Designing a minibinder for a putative redox protein

The target is a putative redox protein from Negativicutes, or possibly one domain of it.

Target sequence: MLSAVLNMSNPVQLTAIPSRASLLQAVIHRPVQDNGRTLIMSHGFRGSKDGSGKAVRLAEMAAEIGFTAVRYDFTPGQSLSMQVAELTSVIAFCRQHTGEQIILLGRSMGGCASLVCAAADPSIEGLALWATPCNLTETFQLALGKDYALLEQGERLKLNDSYGILELKPEFIRDFAKHDLLHSMRSLAERRIPVLVLYGTADEVVPIRQARLLYETAVQPKTFVQIDGGDHQFTQHGVLAADAVTKWLTDNFLE

Starting binder sequence: MSERVDELFELMLEILEIYLEFFDDDEDDEEFIYRLMRRFFAGSSYDESEFEEAWERLKERRR

Computed backbone of the complex, before any changes:
Amino acid sequence: MLSAVLNMSNPVQLTAIPSRASLLQAVIHRPVQDNGRTLIMSHGFRGSKDGSGKAVRLAEMAAEIGFTAVRYDFTPGQSLSMQVAELTSVIAFCRQHTGEQIILLGRSMGGCASLVCAAADPSIEGLALWATPCNLTETFQLALGKDYALLEQGERLKLNDSYGILELKPEFIRDFAKHDLLHSMRSLAERRIPVLVLYGTADEVVPIRQARLLYETAVQPKTFVQIDGGDHQFTQHGVLAADAVTKWLTDNFLE
Amino acid sequence: MSERVDELFELMLEILEIYLEFFDDDEDDEEFIYRLMRRFFAGSSYDESEFEEAWERLKERRR
Repeated sequence: MLSAVLNMSNPVQLTAIPSRASLLQAVIHRPVQDNGRTLIMSHGFRGSKDGSGKAVRLAEMAAEIGFTAVRYDFTPGQSLSMQVAELTSVIAFCRQHTGEQIILLGRSMGGCASLVCAAADPSIEGLALWATPCNLTETFQLALGKDYALLEQGERLKLNDSYGILELKPEFIRDFAKHDLLHSMRSLAERRIPVLVLYGTADEVVPIRQARLLYETAVQPKTFVQIDGGDHQFTQHGVLAADAVTKWLTDNFLE
Repeated sequence: MSERVDELFELMLEILEIYLEFFDDDEDDEEFIYRLMRRFFAGSSYDESEFEEAWERLKERRR
């Protein structure tokens, strides 16, 4: 719709996806030979729709095998509940503008949002979790170290690092208790949709036991892919991870 | 200049129409719509003068 009015016959399209009180920047990768399915890609904490090129590469690979791939930016610094609301809006937009057969892929905290949305929306046909925690308290204690206590005490936390400046309100961590991610995974059981759990053995903020709990909680069809030496950012292993995702897509949706 | 402003104005119209397709309870709040456009086009190739001219056209169209 937006792309048609903008005369976007280009297979890669910049678009705006409405969410309550915001517009999310997004890119739609349309395949030459459309298999009828849409892959919605949700980035992690402090990430972006580009993922330092990794998300772009994965979107291109998915489009090469027939998926419409959608990359978008969350509003920075929002709680998981707000990310769930934004992803819910992205799903609604894609259902009207790209297709009704939707698969969710989420990286890290974006995987948490994807899991929550999949649990709440029976029309979602698959879920891929890339470096996704099931215990956000533990993961953010590891990621923020001693500064986590500031949020626990009700103080704001200003991060200033290589990702830039971001201020977190205490509500960011208080919101974690609103979401039981293992329960969300259990609620998928009767739907028997394909689930991928993809983790790196060197992940310093998502201990492998969290990945194992997610996988053990899922029911078939389910796939566990462990990337030896992969860190949380997949600094050296992005291609291997992308290959694993595209193989999972092929095995479960292209037959 | 007027070609780029025409382009930006048409983009604003399209984007607002899509937003209102899903969220129509703010359609008369000019300040809200301005902030929505300002945020979305932040970092774009359009300069301040081009943005403000396109915005004035959008306001005029909607009256």

All structures and effects on binding described here are a prediction model's presumably reasonable guesses, and none has been measured.

What do Y19F and F23A do to the starting design? They make it a far poorer predicted binder, with no reliable placement on the target. Binder Tyr19 originally rests against target Pro18 and Leu23 and hydrogen-bonds to the backbone of target Ala21, while binder Phe23 covers target Pro18, Ser19 and Arg20. One mutation removes a hydroxyl and the other a whole ring, and either loss could be responsible.

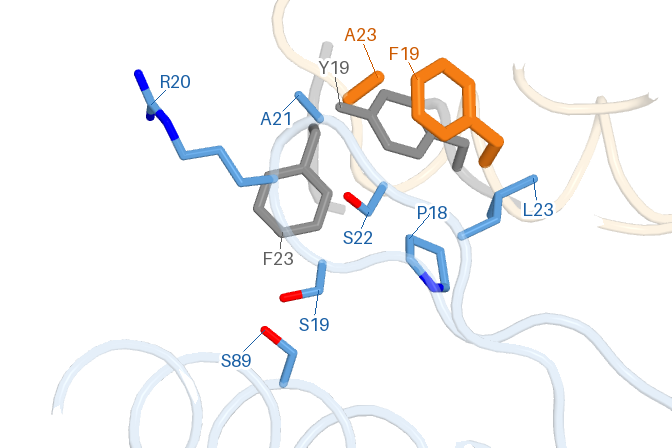
Y19F and F23A are shown with old side chains in gray, new ones in orange, and target residues, including Pro18, Arg20, Ala21 and Leu23, in blue. The close-ups each come from a single predicted structure, whose polar contacts are dashed; the text counts only contacts that most of the models share.

How does the pair F22L and F23S fare? It ranks far below the start. Binder Phe22, at the end of the first helix, normally sits among target Pro18, Ala92, Phe93 and Gln96. With both it and the neighboring loop residue Phe23 replaced, the model finds no convincing complex, which suggests that this patch needs broad aromatic surfaces.

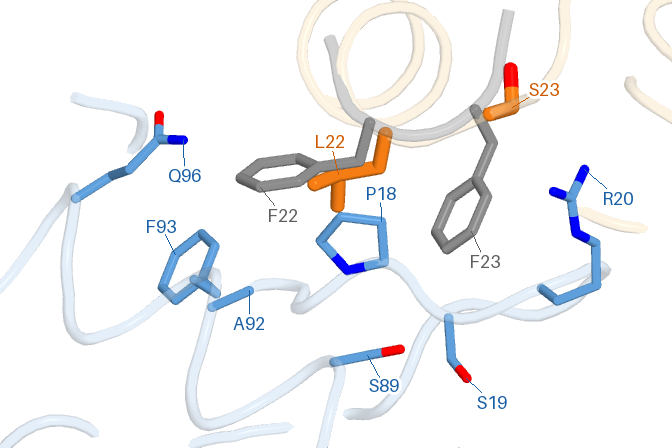
F22L and F23S are overlaid on the earlier pose, near target Pro18, Arg20, Phe93 and Gln96.

What happens with F23L and L36I? Binding is predicted to be greatly impaired, and the binder's position becomes uncertain. In the starting design, Leu36 on the second helix lies against target Ser22 and Leu23. Both mutations keep a hydrophobic side chain, so shape probably matters at one or both positions: leucine lacks a flat ring, and isoleucine branches closer to the backbone.

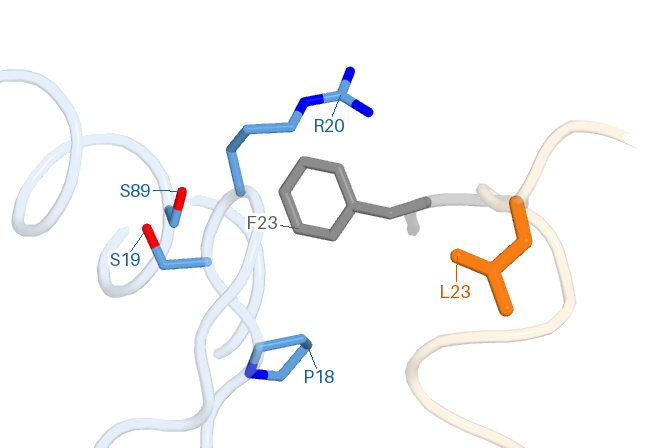
F23L is overlaid on the earlier pose beside target Pro18, Ser19, Arg20 and Ser89.

Where do L11A and F23Y leave the design? It ranks higher and becomes the best design so far, so both mutations are carried forward. Binder Tyr23 keeps the ring's contacts with target Pro18, Ser19 and Arg20, and adds hydrogen bonds to target Ser89 and the Arg20 backbone. In the first helix, Leu11 has no lasting contact, whereas its replacement grazes target Met1 and Leu2. Binder Glu10 and Ile15 also gain contacts with those two residues, respectively. The hydrogen bonds are a plausible source of the gain, but the trial does not separate the mutations.

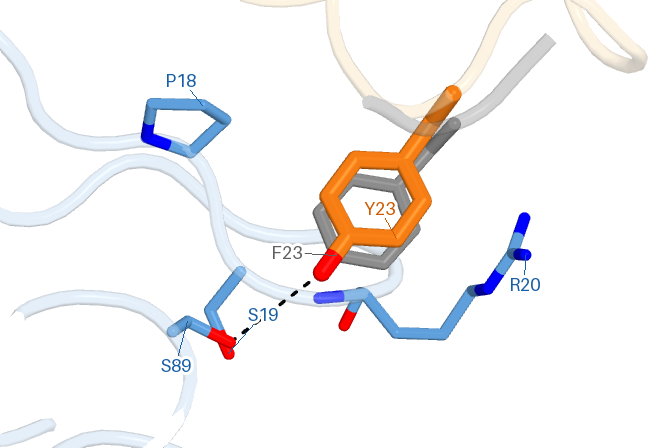
F23Y is shown with target Pro18, Ser19, Arg20 and Ser89.

What is the effect of adding F22I and Y46T? The pair is predicted to be strongly deleterious, leaving no dependable binding arrangement. Binder Tyr46, in a loop, only brushes target Val5 beforehand. The loss of the Phe22 ring from between target Pro18 and Phe93 therefore seems the likelier cause.

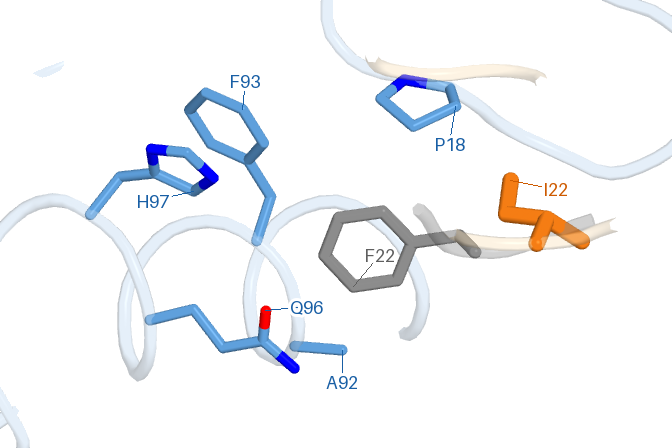
F22I is overlaid on the earlier pose among target Pro18, Ala92, Phe93, Gln96 and His97.

How does the binder respond to E14F and E48D? It ranks far lower and can no longer be placed with confidence. Before the change, Glu14 in the first helix only skims target Met1, and Glu48 in the third has no regular partner on the target. These sparse contacts do not explain the drop.

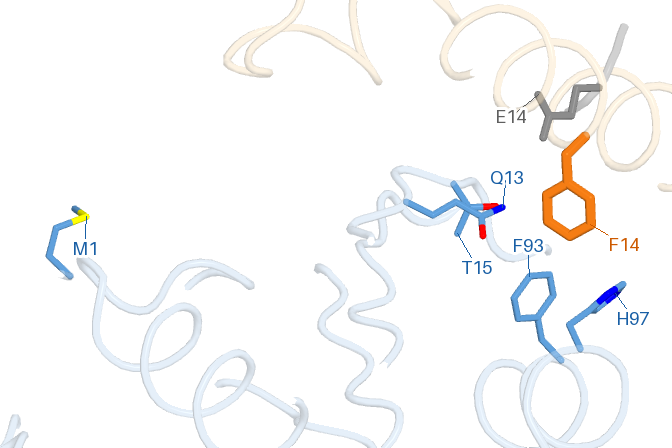
E14F is shown with target Met1, Gln13, Thr15, Phe93 and His97.

What comes of I15M with L36I? The result is a far poorer predicted binder. In the first helix, Met15 retains the contacts of Ile15 with target Ala16 and Leu23 but loses target Leu2. Binder Ile36 stays on target Leu23 and trades Ser22 for Ala21. Elsewhere, binder Glu10 leaves target Met1, binder Ile18 leaves target Phe93, and binder Tyr19 loses its hydrogen bond to target Ala21. Modest changes of shape around target Leu23 appear to disturb the wider fit.

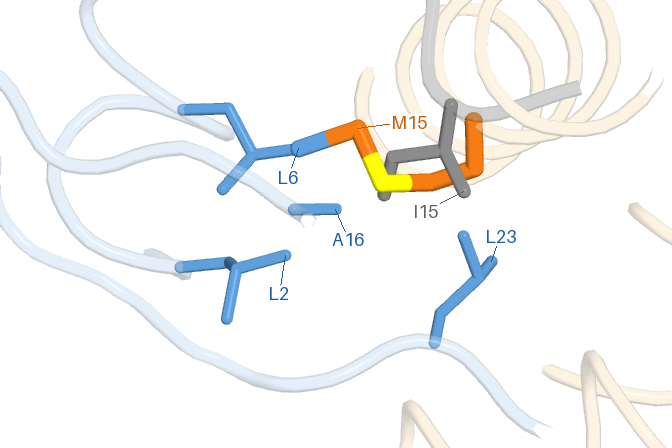
I15M is shown with target Leu2, Leu6, Ala16 and Leu23.

How do E10K and Y23F compare with the best design so far? They rank far lower, with no well-defined complex. E10K reverses a charge beside target Met1, and Y23F removes the hydroxyl from a residue that hydrogen-bonds to target Arg20 and Ser89. Since the starting design docks with Phe23, the missing hydroxyl may be only part of the explanation.

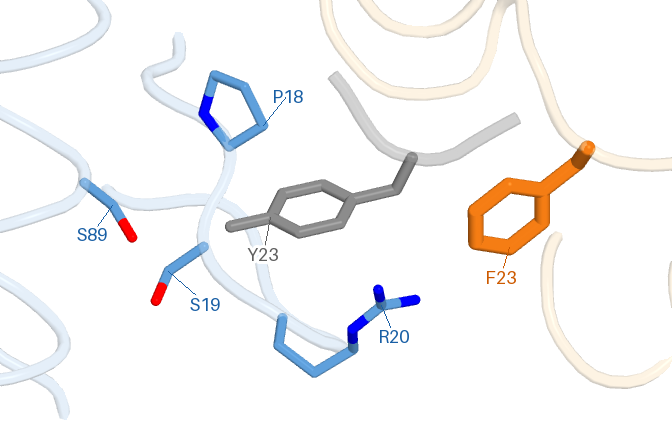
Y23F is overlaid on the earlier pose next to target Pro18, Ser19, Arg20 and Ser89.

What about Y23L together with L36I? This pair is predicted to impair binding severely, and the model cannot settle on a placement. Leucine offers neither the ring that binder Tyr23 lays over target Pro18 nor its hydroxyl. The outcome echoes the earlier trial with these same replacements, though the change at binder position 36 again prevents assigning blame.

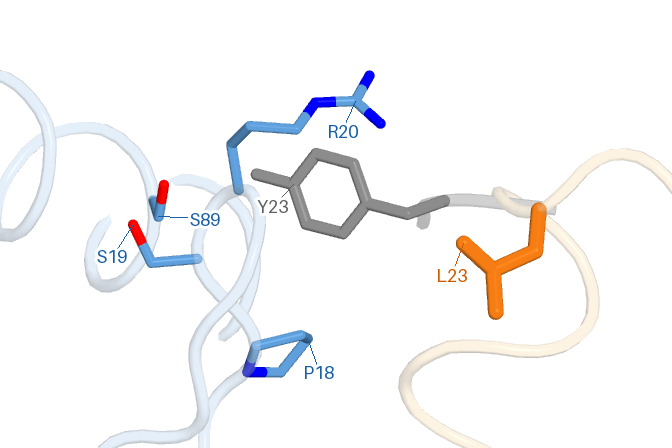
Y23L is overlaid on the earlier pose with target Pro18, Ser19, Arg20 and Ser89.

What follows from F22A and R61Y? The variant ranks far lower, and its docking is unreliable. Binder Arg61, in the third helix, has no persistent target contact to lose. Alanine at binder position 22, however, cannot fill the space that phenylalanine occupies against target Ala92, Phe93 and Gln96, making it the stronger suspect.

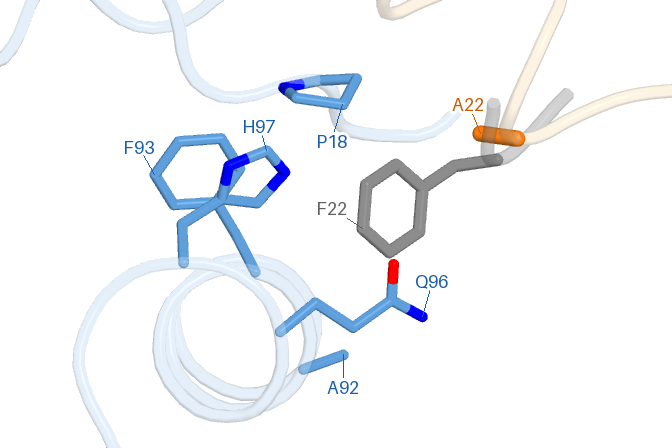
F22A is overlaid on the earlier pose near target Pro18, Ala92, Phe93, Gln96 and His97.

How do I18L and S44F fare? They are predicted to improve binding, and both join the best design so far. In the first helix, Ile18 presses against target Pro18 and Phe93, whereas Leu18 lightly touches these along with Thr15, Ala16 and His97. The binder's loop residue Ser44 has no stable contact, but Phe44 reaches target Leu14 and Gln25. Covering this extra strand surface may outweigh the loss of binder Glu10's contact with target Met1 and of binder Phe40's backbone hydrogen bond to target Gln25, although Leu18 may also contribute.

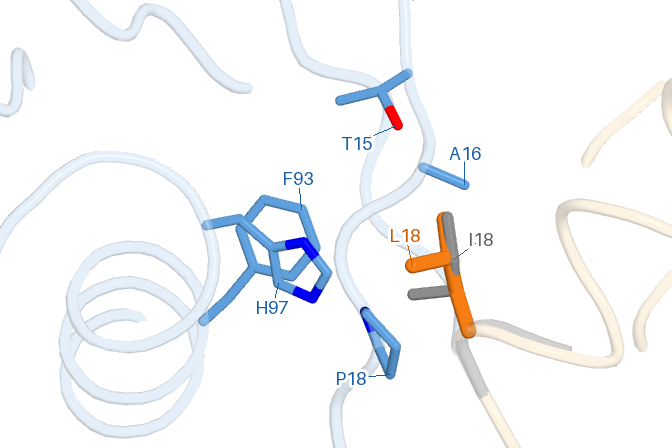
I18L is shown with target Thr15, Ala16, Pro18, Phe93 and His97.

What changes with D26E and R39N? The design is a better predicted binder, and both mutations are kept. Asp26, in the loop after the binder's first helix, scarcely reaches target Arg20, while the longer Glu26 forms a salt bridge with it. In the second helix, Asn39 gives up the hydrogen bond from Arg39 to the backbone of target Ala21. Binder Tyr19 shifts its own hydrogen bond from that backbone to the backbone of target Arg20, and binder Ala11 and Phe22 lose touch with target Leu2 and Pro18, respectively. Closer engagement of Arg20 is a reasonable explanation, though neither mutation is tested alone.

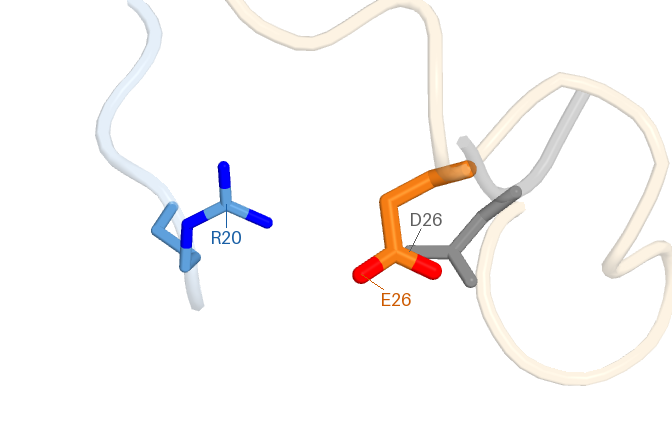
D26E is shown with target Arg20.

Where do E30D and Y46F rank? They fall below the best design so far. Neither binder position 30, in the second helix, nor loop position 46 holds a target contact before or after. Binder Glu7 gains target Val5 and binder Phe22 regains target Pro18, but target Arg20 loses its hydrogen bond with binder Tyr23 and its salt bridge with binder Glu26. The cost may thus be indirect.

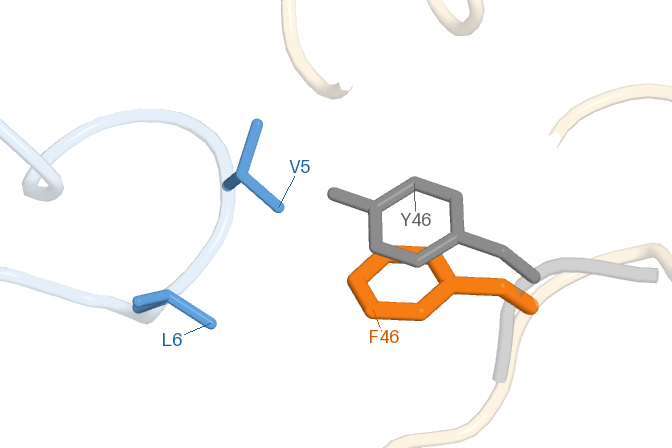
Y46F is shown with target Val5 and Leu6.

What if Y46F is paired with R61Y? This combination is predicted to be deleterious. Neither site engages the target consistently in either form, while binder Phe22 recovers target Pro18 and binder Leu18 slips off target Phe93. The recurrence of Y46F hints that this tyrosine's hydroxyl is useful, but the contacts do not show why.

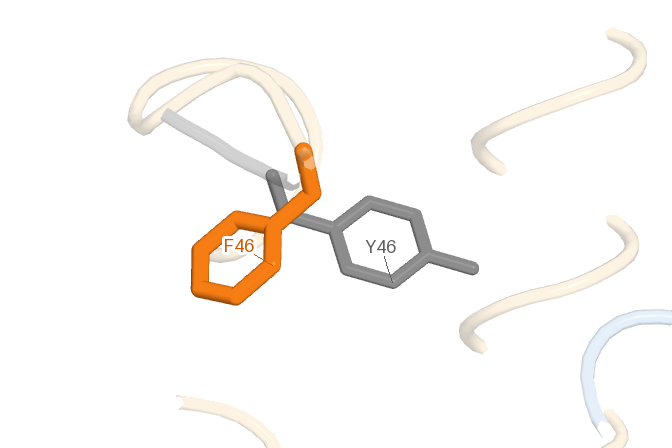
Y46F is shown with no target residue near enough to draw.

How do D29T and S49E affect the design? It ranks lower. Binder positions 29, in a loop, and 49, in the third helix, lack lasting target contacts both before and after. Binder Asp28 replaces Glu26 as a salt-bridge partner of target Arg20, and binder Tyr19 gains a hydrogen bond to that arginine but comes away from target Leu23. The new polar contacts may not make up for the lost hydrophobic packing.

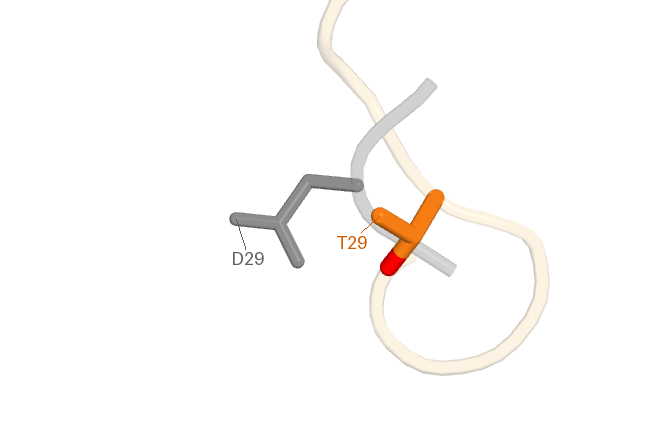
D29T is shown without target residues, as none lies close enough.

What do Y23L and D25E bring? They give a far poorer predicted binder. Leucine at binder position 23 only grazes target Arg20, losing the tyrosine's packing and hydrogen bonds. In the same loop, Glu25 fails to keep the salt bridge from Asp25 to target Arg20, and the one from Glu26 disappears too. Binder Glu21 loses a hydrogen bond to target His97, while binder Phe22 exchanges target Gln96 for Pro18 and Ser89. The loop's hold on the arginine seems to depend on geometry as well as charge.

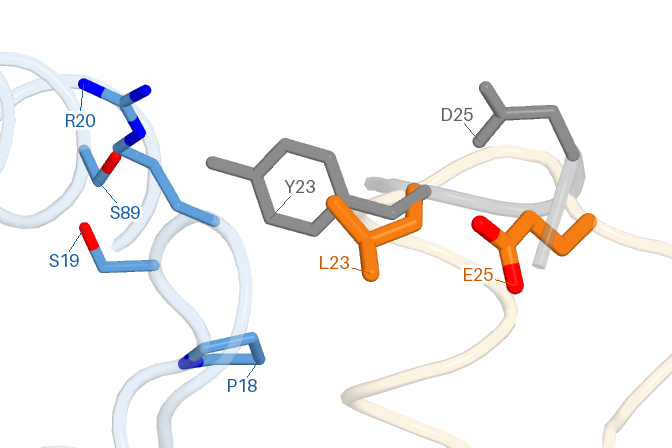
Y23L and D25E are shown with target Pro18, Ser19, Arg20 and Ser89.

What is the outcome of L36I with F40R? Predicted binding is greatly impaired, and no trustworthy complex emerges. Binder Phe40, in the second helix, ordinarily covers target Ala16, Leu23 and Gln25, with binder Leu36 alongside. A charged arginine probably suits this largely nonpolar patch poorly, but every trial containing L36I ranks far lower, so either mutation could be at fault.

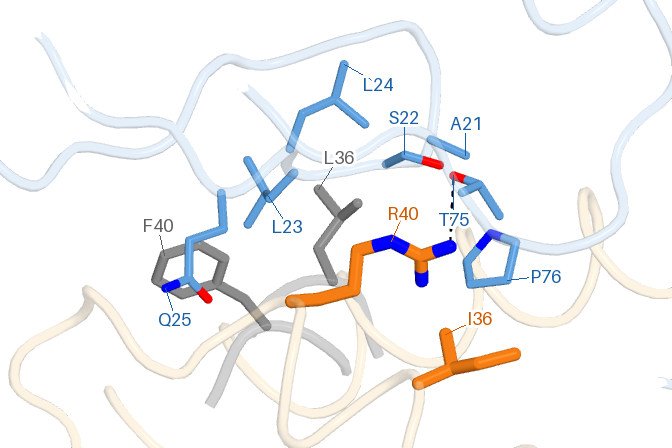
F40R and L36I are shown with target residues including Ser22, Leu23, Leu24 and Gln25.

How does the design do with F32L and L36W? It ranks lower, so neither mutation is kept. In the second helix, Phe32 lightly touches target Arg20 and Ala21, and Leu32 loses even that. Binder Trp36 leaves target Ser22 and Leu23 for Gln25, where it packs and makes a backbone hydrogen bond. The whole binder sits differently, perhaps because the bulky indole does not fit the leucine's site.

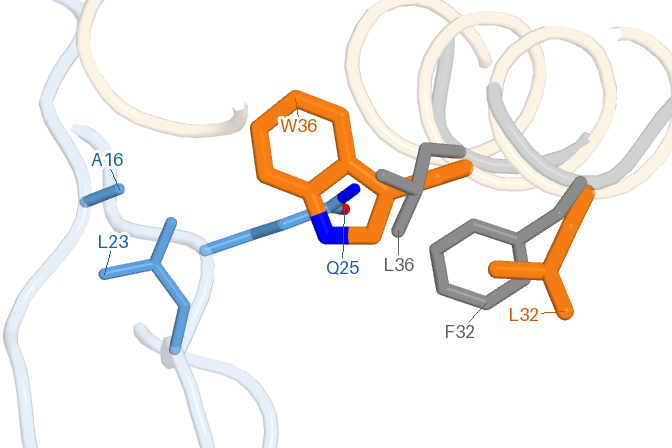
L36W and F32L are shown with the old binder overlaid on the new pose, beside target Ala16, Leu23 and Gln25.

Which design is best overall? It carries L11A, I18L, F23Y, D26E, R39N and S44F, ranks far above the start, and has a confidently predicted interface.

Final binder sequence: MSERVDELFEAMLEILELYLEFYDDEEDDEEFIYRLMRNFFAGFSYDESEFEEAWERLKERRR

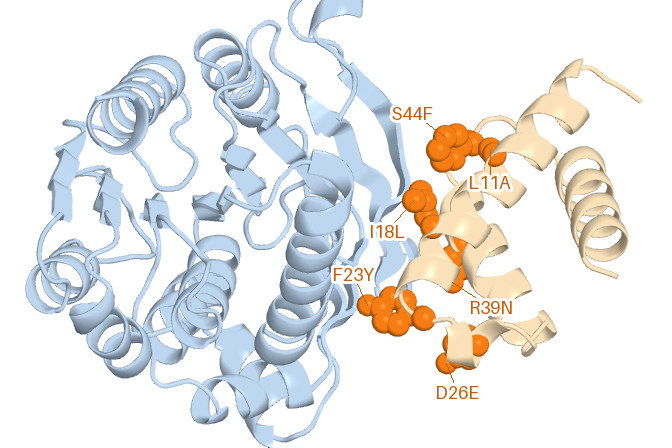
The whole final complex is shown with the target in pale blue, the binder in pale orange, and side chains that differ from the start as orange spheres.

What does this target want from a binder? The predictions favor an aromatic cluster around the end of the binder's first helix. Binder Tyr19 lies on target Pro18 and Leu23 and hydrogen-bonds to the Arg20 backbone. Binder Phe22 meets the target helix at Ala92, Phe93 and Gln96. Binder Tyr23 covers target Pro18 through Arg20 and hydrogen-bonds to target Ser89 and the Arg20 backbone. Acidic side chains are favored nearby, with binder Asp25 and Glu26 pairing with target Arg20, and binder Glu21 with target His97.

The predictions also favor closely fitted hydrophobic side chains. Binder Ile15, Leu36 and Phe40 surround target Leu23, binder Leu18 meets target Phe93, and binder Phe44 extends the interface to target Leu14 and Gln25.

They disfavor variants with nonaromatic residues at binder positions 22 or 23, methionine at 15, isoleucine or tryptophan at 36, or arginine at 40. Even mild changes away from the interface can rank lower. Because all mutations come in pairs, each preference at a single position remains an inference.